Nanobody substitutions against enamine deaminase RidA

Target, enamine deaminase RidA: MTISRSNPEGLHATPGYHHVTVVPAGRTAYLAGQCPLDPSGDLVGAGDLVLQVDQVVANTLVTLRSVGAGPEHVVRTVIYVASADRSALVSAWQRLTASPLSAAFSTASTLVGVAQLGYPGQLVELDVTAVLPD

Starting nanobody, numbered sequentially along the chain: DVQLVESGGGLVQPGGSLRLSCAASESISKNDYLAWYRQGPGEQRELVAVILPDGEPYYADSVKGRFTISRDNAKNMVYLLMSNLRPEDTAVYYCNRNFGSPWGQGTQVTVSS

Backbone model:
Amino acid sequence: MTISRSNPEGLHATPGYHHVTVVPAGRTAYLAGQCPLDPSGDLVGAGDLVLQVDQVVANTLVTLRSVGAGPEHVVRTVIYVASADRSALVSAWQRLTASPLSAAFSTASTLVGVAQLGYPGQLVELDVTAVLPD
Amino acid sequence: DVQLVESGGGLVQPGGSLRLSCAASESISKNDYLAWYRQGPGEQRELVAVILPDGEPYYADSVKGRFTISRDNAKNMVYLLMSNLRPEDTAVYYCNRNFGSPWGQGTQVTVSS
Repeated sequence: MTISRSNPEGLHATPGYHHVTVVPAGRTAYLAGQCPLDPSGDLVGAGDLVLQVDQVVANTLVTLRSVGAGPEHVVRTVIYVASADRSALVSAWQRLTASPLSAAFSTASTLVGVAQLGYPGQLVELDVTAVLPD
Repeated sequence: DVQLVESGGGLVQPGGSLRLSCAASESISKNDYLAWYRQGPGEQRELVAVILPDGEPYYADSVKGRFTISRDNAKNMVYLLMSNLRPEDTAVYYCNRNFGSPWGQGTQVTVSS
């Protein structure tokens, strides 16, 4: 039961993600969008995208761990950044791929800028799907 | 509030080892995330290690296999054991709790080439 990740010929080179991720049948975990809130529910890093990414990384690691998964079991990410500035998107990607969650971003991934996220002051949110090991 | 005091930095040769310590002024809760960051000259702080409440550690690729984070809640201590050090590990190292404020002064690690 093996997750496969590939980049078909004829597609552009990527900065670390794979164009296609194929998963076998099995149990799938759909994580709620991970937000930069500490365990008390308070926003971390108001006005600071990089600190918010760090908190989202930690929260995602906790959530994956709770179902017995790790970054290597992630099969899909969607990265939301509340900014119209493409440089913020690049910063979020670079921070995520350099983080302890880095293995999660070799999978099929989408990076998008949005006008707003759900919590006041929230600059980043991470939507993760993982397959559970047996 | 919670103050964090880093220590154990110094000058080492490439391939050497150091053990960094971080003392917290308040009890470290079993629910706390504990982390080590580093910041090179003119760079942003890099998150290099995090240890989850259950004791499970995760590392940035740049240090995986060489650094070990650990926690001792009874002593309110966080540690970073650094081995096989490289010149690019030169930075001020900071510990952090729950990714919040305040930050300590950090401890300088210099790996001479």

Every structure and effect reported here comes from a computational prediction, and none is measured.

Trial 1. N98V changes a CDR3 residue of the binder that only grazes target D38, P39, V44 and Q55. For this variant, we'd expect binding to be far weaker than that of the baseline, the best design so far and here the starting sequence. The model finds no reliable bound arrangement. Such light contacts do not explain the loss, so the small polar amide may matter for the shape of the loop. N98 stays.

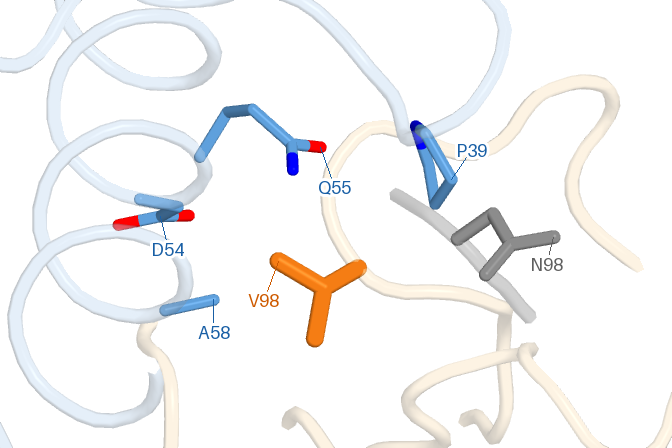
N98V overlaid on the earlier pose near target P39, D54, Q55 and A58, with the old side chain gray, the new one orange and target residues blue. Dashes in these pictures mark polar contacts in a single prediction; only those that persist from model to model count as bonds in the text.

Trial 2. K30S shortens a CDR1 lysine that has no consistent contact with the target. Against the baseline, it is predicted to leave binding essentially unchanged. Serine makes no lasting contact either, and binder F99 stops packing against target D54. The lysine's length and charge appear to contribute little, and the baseline stands.

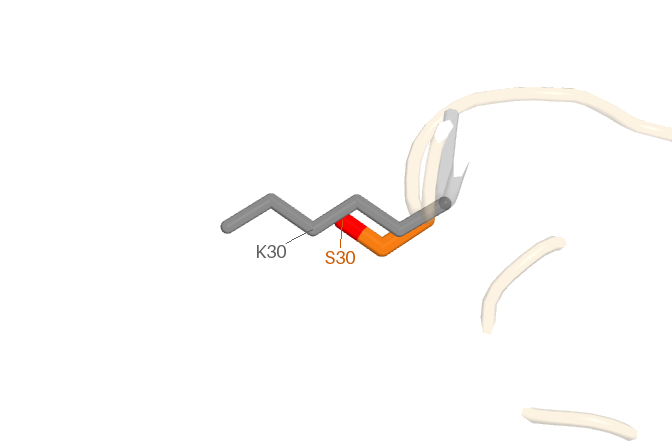
K30S, with no target residue near enough to draw.

Trial 3. N98E puts a longer, acidic side chain where the binder's asparagine brushes target D38, P39, V44 and Q55. The variant is predicted to be a much weaker binder than the baseline, and it has no dependable pose. Repulsion from target D38 or D54 is possible, but uncharged valine fares badly too, which suggests that losing the asparagine is itself the problem. The substitution is dropped.

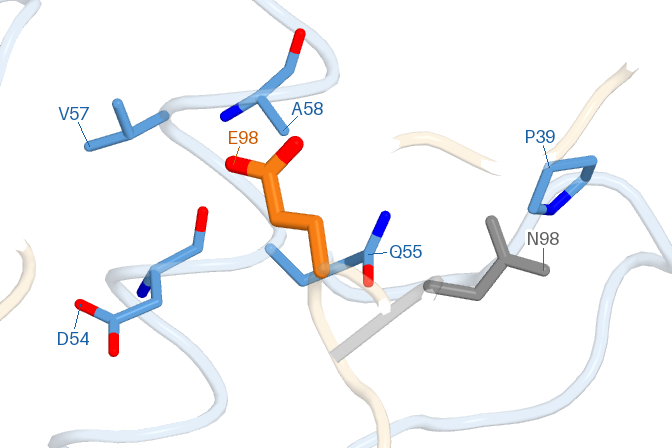
N98E overlaid on the earlier pose, with target P39, D54, Q55, V57 and A58.

Trial 4. D54Q alters a CDR2 aspartate of the binder that packs against target R65 and forms a salt bridge with it. The substitution sharply reduces predicted affinity, and the binder can no longer be placed with confidence. Glutamine can hydrogen bond but has no negative charge to pair with arginine, so the lost salt bridge is a likely cause. The aspartate is kept.

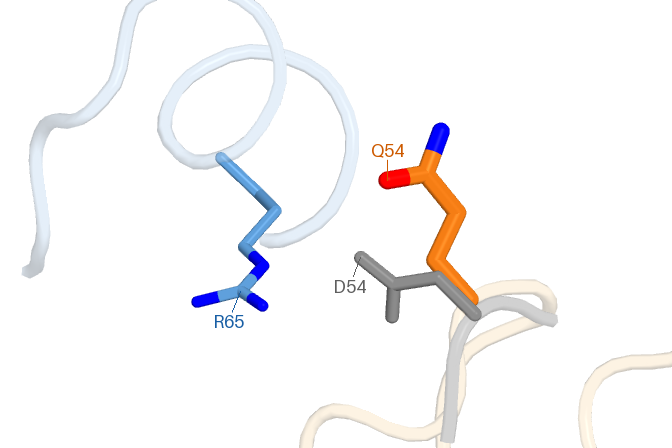
D54Q overlaid on the earlier pose, beside target R65.

Trial 5. L52R replaces a CDR2 leucine that lies against L61, V62 and R65 on a target helix. In this variant, the modelled association with the target is much weaker than in the baseline. No credible complex emerges. Leucine probably fits this largely nonpolar patch closely, whereas arginine brings extra length and a positive charge next to target R65. L52 remains.

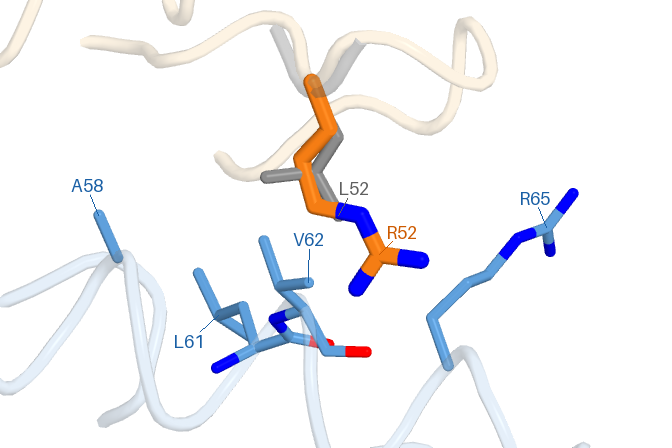
L52R overlaid on the earlier pose, with target A58, L61, V62 and R65.

Trial 6. N31Y and P57G are made together. Binder N31 in CDR1 just reaches target P39, and P57 in CDR2 has no regular contact. For the double variant, we'd expect binding to be stronger than the baseline's. Neither new residue touches the target consistently, so contacts do not account for the gain. Glycine may let CDR2 settle differently, but the two effects cannot be separated. Both substitutions enter the baseline.

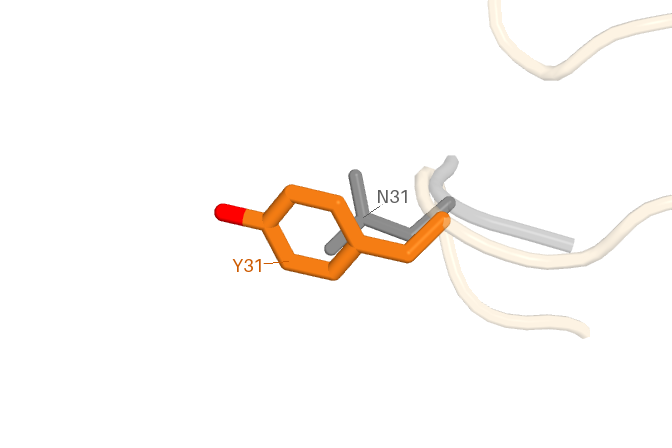
N31Y, with no target residue within drawing range.

Trial 7. F99A removes a CDR3 ring that rests on target D54, Q55 and A58. Against the baseline, it is predicted to make the nanobody a better binder. Alanine still touches D54 and Q55 but not A58, while binder Y33 loses its packing on target P39 and its hydrogen bond to N59. The gain comes despite these losses, perhaps because a small side chain lets the loop sit more comfortably against the helix. F99A is carried forward.

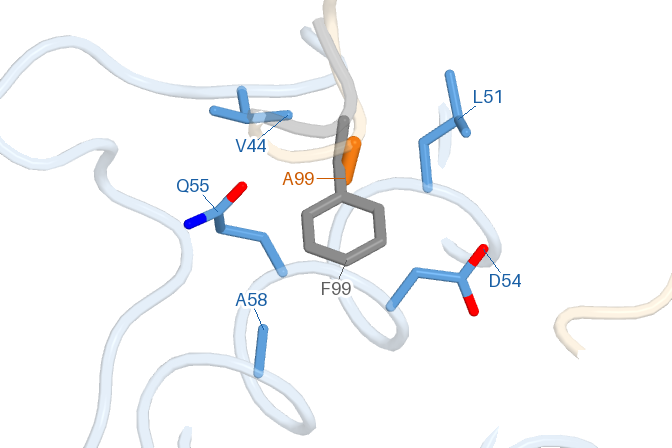
F99A among target V44, L51, D54, Q55 and A58.

Trial 8. D54G and N98H change two binder loops at once. In the baseline, D54 forms a salt bridge with target R65 and N98 packs against target P39. The variant is predicted to bind far more weakly, and its placement on the target is unresolved. Glycine removes the charge and histidine adds a ring in place of the amide. Both positions are sensitive to single substitutions, so either could be responsible. Neither is retained.

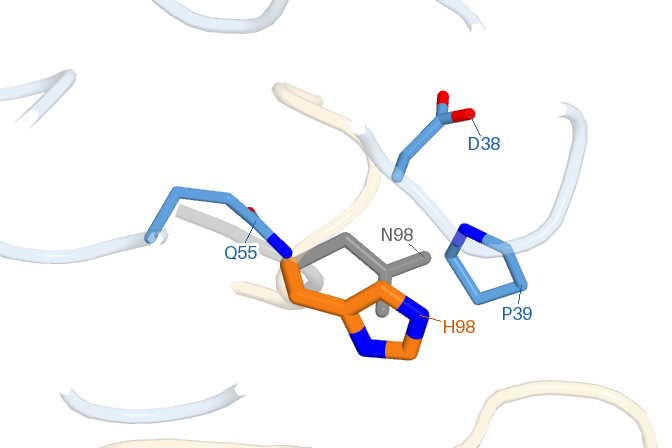
N98H overlaid on the earlier pose, with target D38, P39 and Q55.

Trial 9. K30S is tried on the current baseline, where the CDR1 lysine still has no stable target contact. The substitution is about neutral for predicted affinity. Serine also stays clear of the target. Binder A99 trades target Q55 for L51, and binder Y37 stops packing against target D54, shifts that seem to matter little overall. The baseline keeps K30.

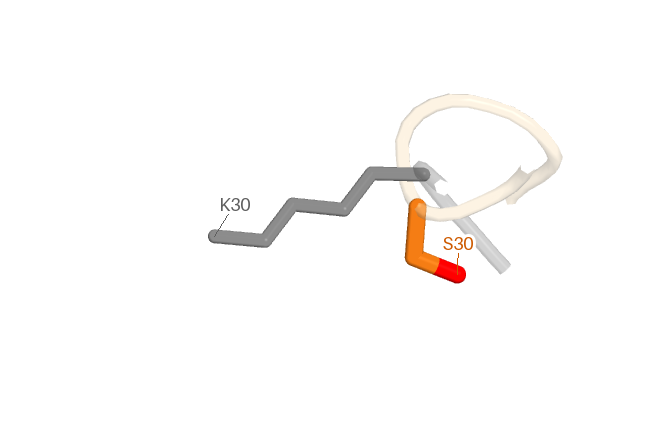
K30S, with no target residue close enough to appear.

Trial 10. P53S and S101K are combined. Binder P53 in CDR2 lightly touches target V62, and S101 in CDR3 makes no steady contact. In this variant, the predicted bond with the target is stronger than in the baseline. Neither new side chain holds a contact, but binder N98 now packs against target V44, and A99 moves from Q55 to L51. Binder Y37 loses its packing on target D54. The last two shifts also occur with the neutral K30S, so they are unlikely to explain the gain. An indirect adjustment of the loops is plausible, though neither substitution can be credited alone. The pair joins the baseline.

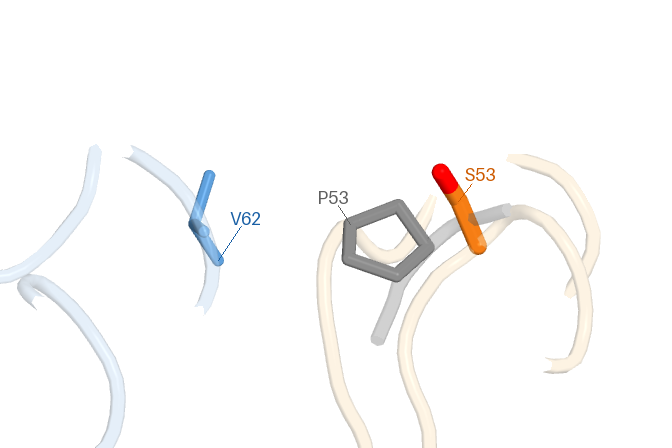
P53S beside target V62.

Trial 11. Y58D replaces a CDR2 tyrosine that packs against target L61 and P71. For this variant, we'd expect binding to be much weaker than the baseline's. Aspartate keeps L61, loses P71 and forms a salt bridge with target R65, while binder E56 loses its own bridge to that arginine. Binder Y33 also loses its hydrogen bond to target Q55, and L47 its packing on target D54. The new charge pair apparently just displaces an existing one, at the cost of a ring well suited to the nonpolar surface. Y58 stays.

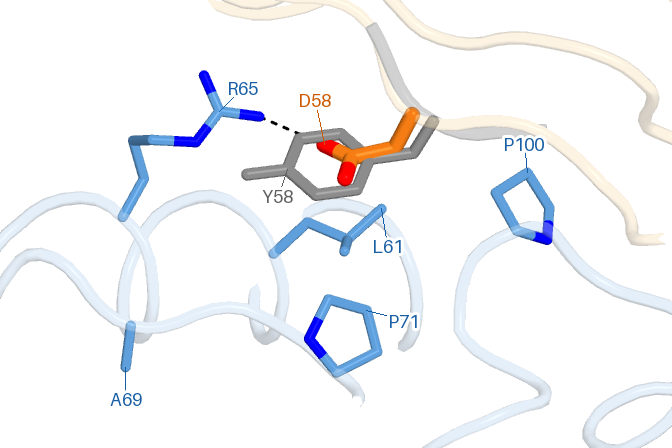
Y58D with target L61, R65, A69, P71 and P100.

Trial 12. E56Y changes the CDR2 glutamate that packs against target R65 and makes a salt bridge with it. Against the baseline, it is predicted to leave the binder about as effective. Tyrosine still lies against R65 without the bridge, while binder L52 loses packing on target L61 and binder D54 loses packing on R65. A ring can sit favorably against arginine, which may offset the missing charge. The baseline retains E56.

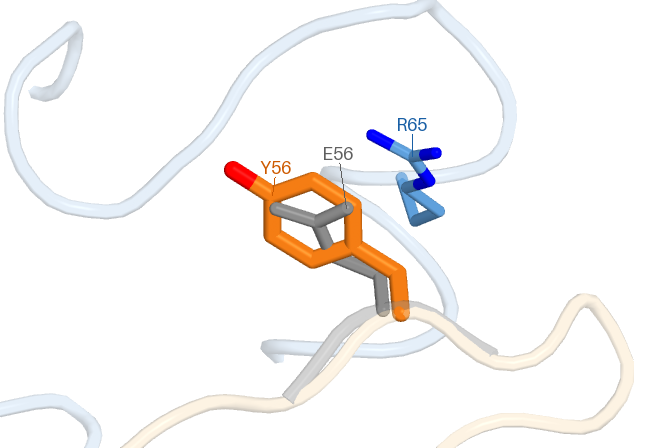
E56Y beside target R65.

Trial 13. Y58W enlarges the binder ring that contacts target L61 and P71, and G100D adds an acid where a CDR3 glycine skims target V44. The variant is a far weaker binder than the baseline in the prediction, with no trustworthy pose. Tryptophan may be too bulky, or aspartate may restrict a loop that relies on glycine's flexibility. The trial cannot distinguish these, and both are discarded.

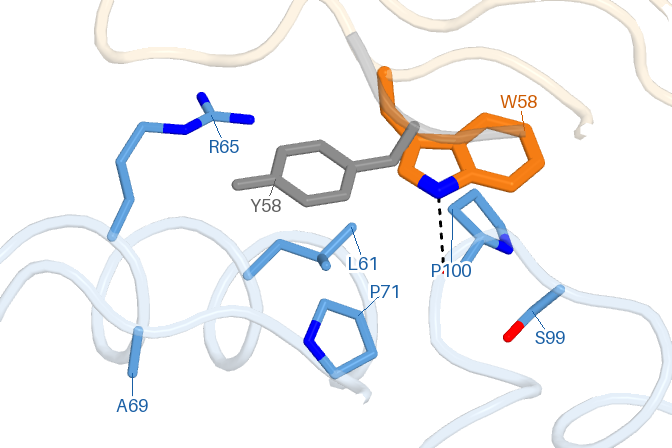
Y58W overlaid on the earlier pose, with target L61, R65, P71 and P100 among its neighbors.

Trial 14. Y33G removes a CDR1 side chain that hydrogen bonds to target Q55 and packs against A58. The substitution greatly reduces computed affinity. Glycine has no persistent contact, and although binder D32 now touches target V62, binder N98 loses target V44. Tyrosine likely supplies both polar and nonpolar contact with the helix and may also help position CDR3. Y33 is kept.

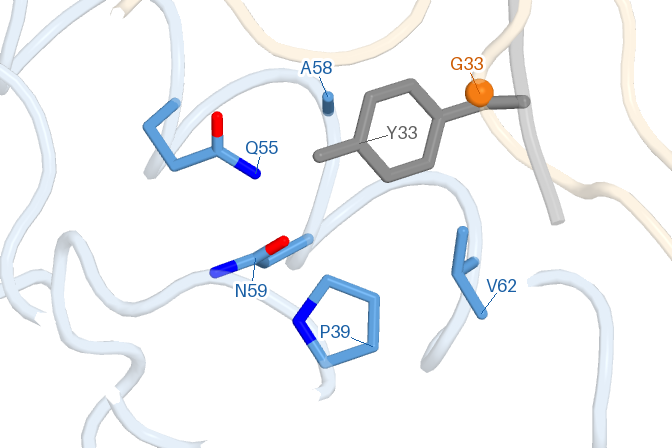
Y33G with target P39, Q55, A58, N59 and V62.

Trial 15. E56I and Y58L make two CDR2 positions aliphatic. Binder E56 packs and pairs with target R65, and Y58 lies against target L61 and P71. In this variant, the modelled bond with the target is far weaker than in the baseline. Both new residues keep those packing partners, but the salt bridge is gone. Binder D32 and Y33 gain contact with target V62, and N98 loses V44. Since E56Y gives up the same bridge at little cost, the missing ring at 58 is a reasonable suspect, although isoleucine could also fit poorly. The baseline is unchanged.

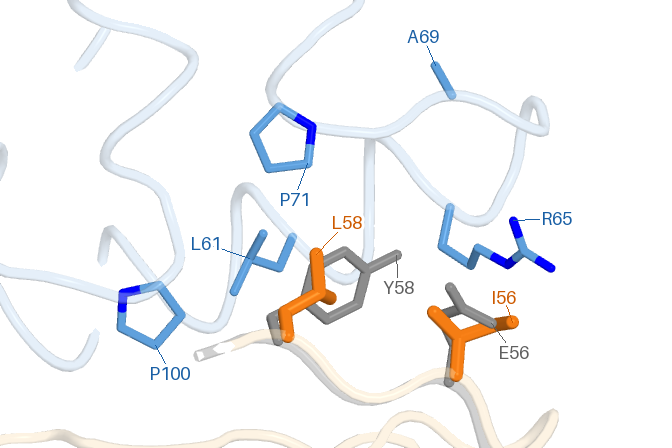
Y58L and E56I with target L61, R65, A69, P71 and P100.

Trial 16. L52Y enlarges the binder residue that meets target L61, V62 and R65, and Y58F removes the hydroxyl from the ring on target L61 and P71. For the pair, we'd expect binding to be much weaker than the baseline's. The model settles on no convincing complex. Crowding at 52 would be consistent with the L52R result, but a role for the Y58 hydroxyl cannot be excluded. Neither substitution is adopted.

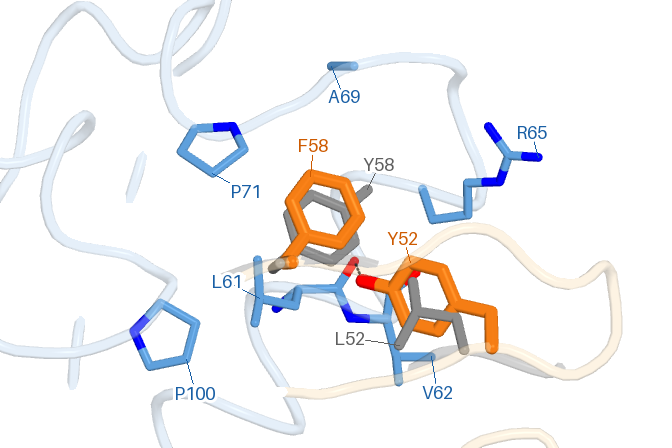
L52Y and Y58F overlaid on the earlier pose, with target L61, V62, R65 and P71 among the residues drawn.

The best design is the baseline from trial 10, carrying N31Y, P53S, P57G, F99A and S101K. It has a confidently modelled interface and is predicted to bind far better than the starting nanobody.

Final sequence: DVQLVESGGGLVQPGGSLRLSCAASESISKYDYLAWYRQGPGEQRELVAVILSDGEGYYADSVKGRFTISRDNAKNMVYLLMSNLRPEDTAVYYCNRNAGKPWGQGTQVTVSS

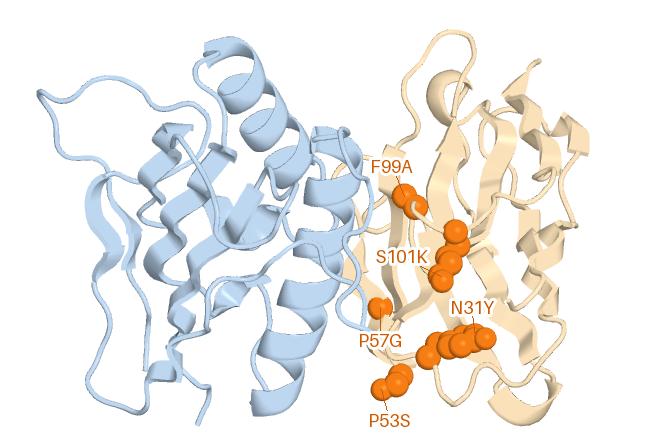
The final complex, with the target pale blue, the binder pale orange and side chains that differ from the start as orange spheres.

Against this target, the predictions favor a CDR2 that covers the nonpolar surface around target L61 and supplies an acid to R65. That means leucine at binder 52, aspartate at 54 and tyrosine at 58, while 56 accepts glutamate or tyrosine. They also favor tyrosine at binder 33 against target Q55 and A58, asparagine at 98 near V44, and alanine over phenylalanine at 99 near L51. The framework adds contacts that no trial tests directly: binder Q44 with target V50, R45 with R95 through a backbone hydrogen bond, L47 with D54 and P100, and D61 with S102. Binder V50 in CDR2, also untested, packs against target L61 and P100.

The predictions argue against a long, positively charged residue at binder 52, removing the charge at 54, trading the ring at 58 for an acid, stripping the side chain from 33, or replacing N98. Apart from F99A, the favored substitutions come in pairs at loop positions with little or no target contact, so the predictions favor varying those positions while preserving the central side chains.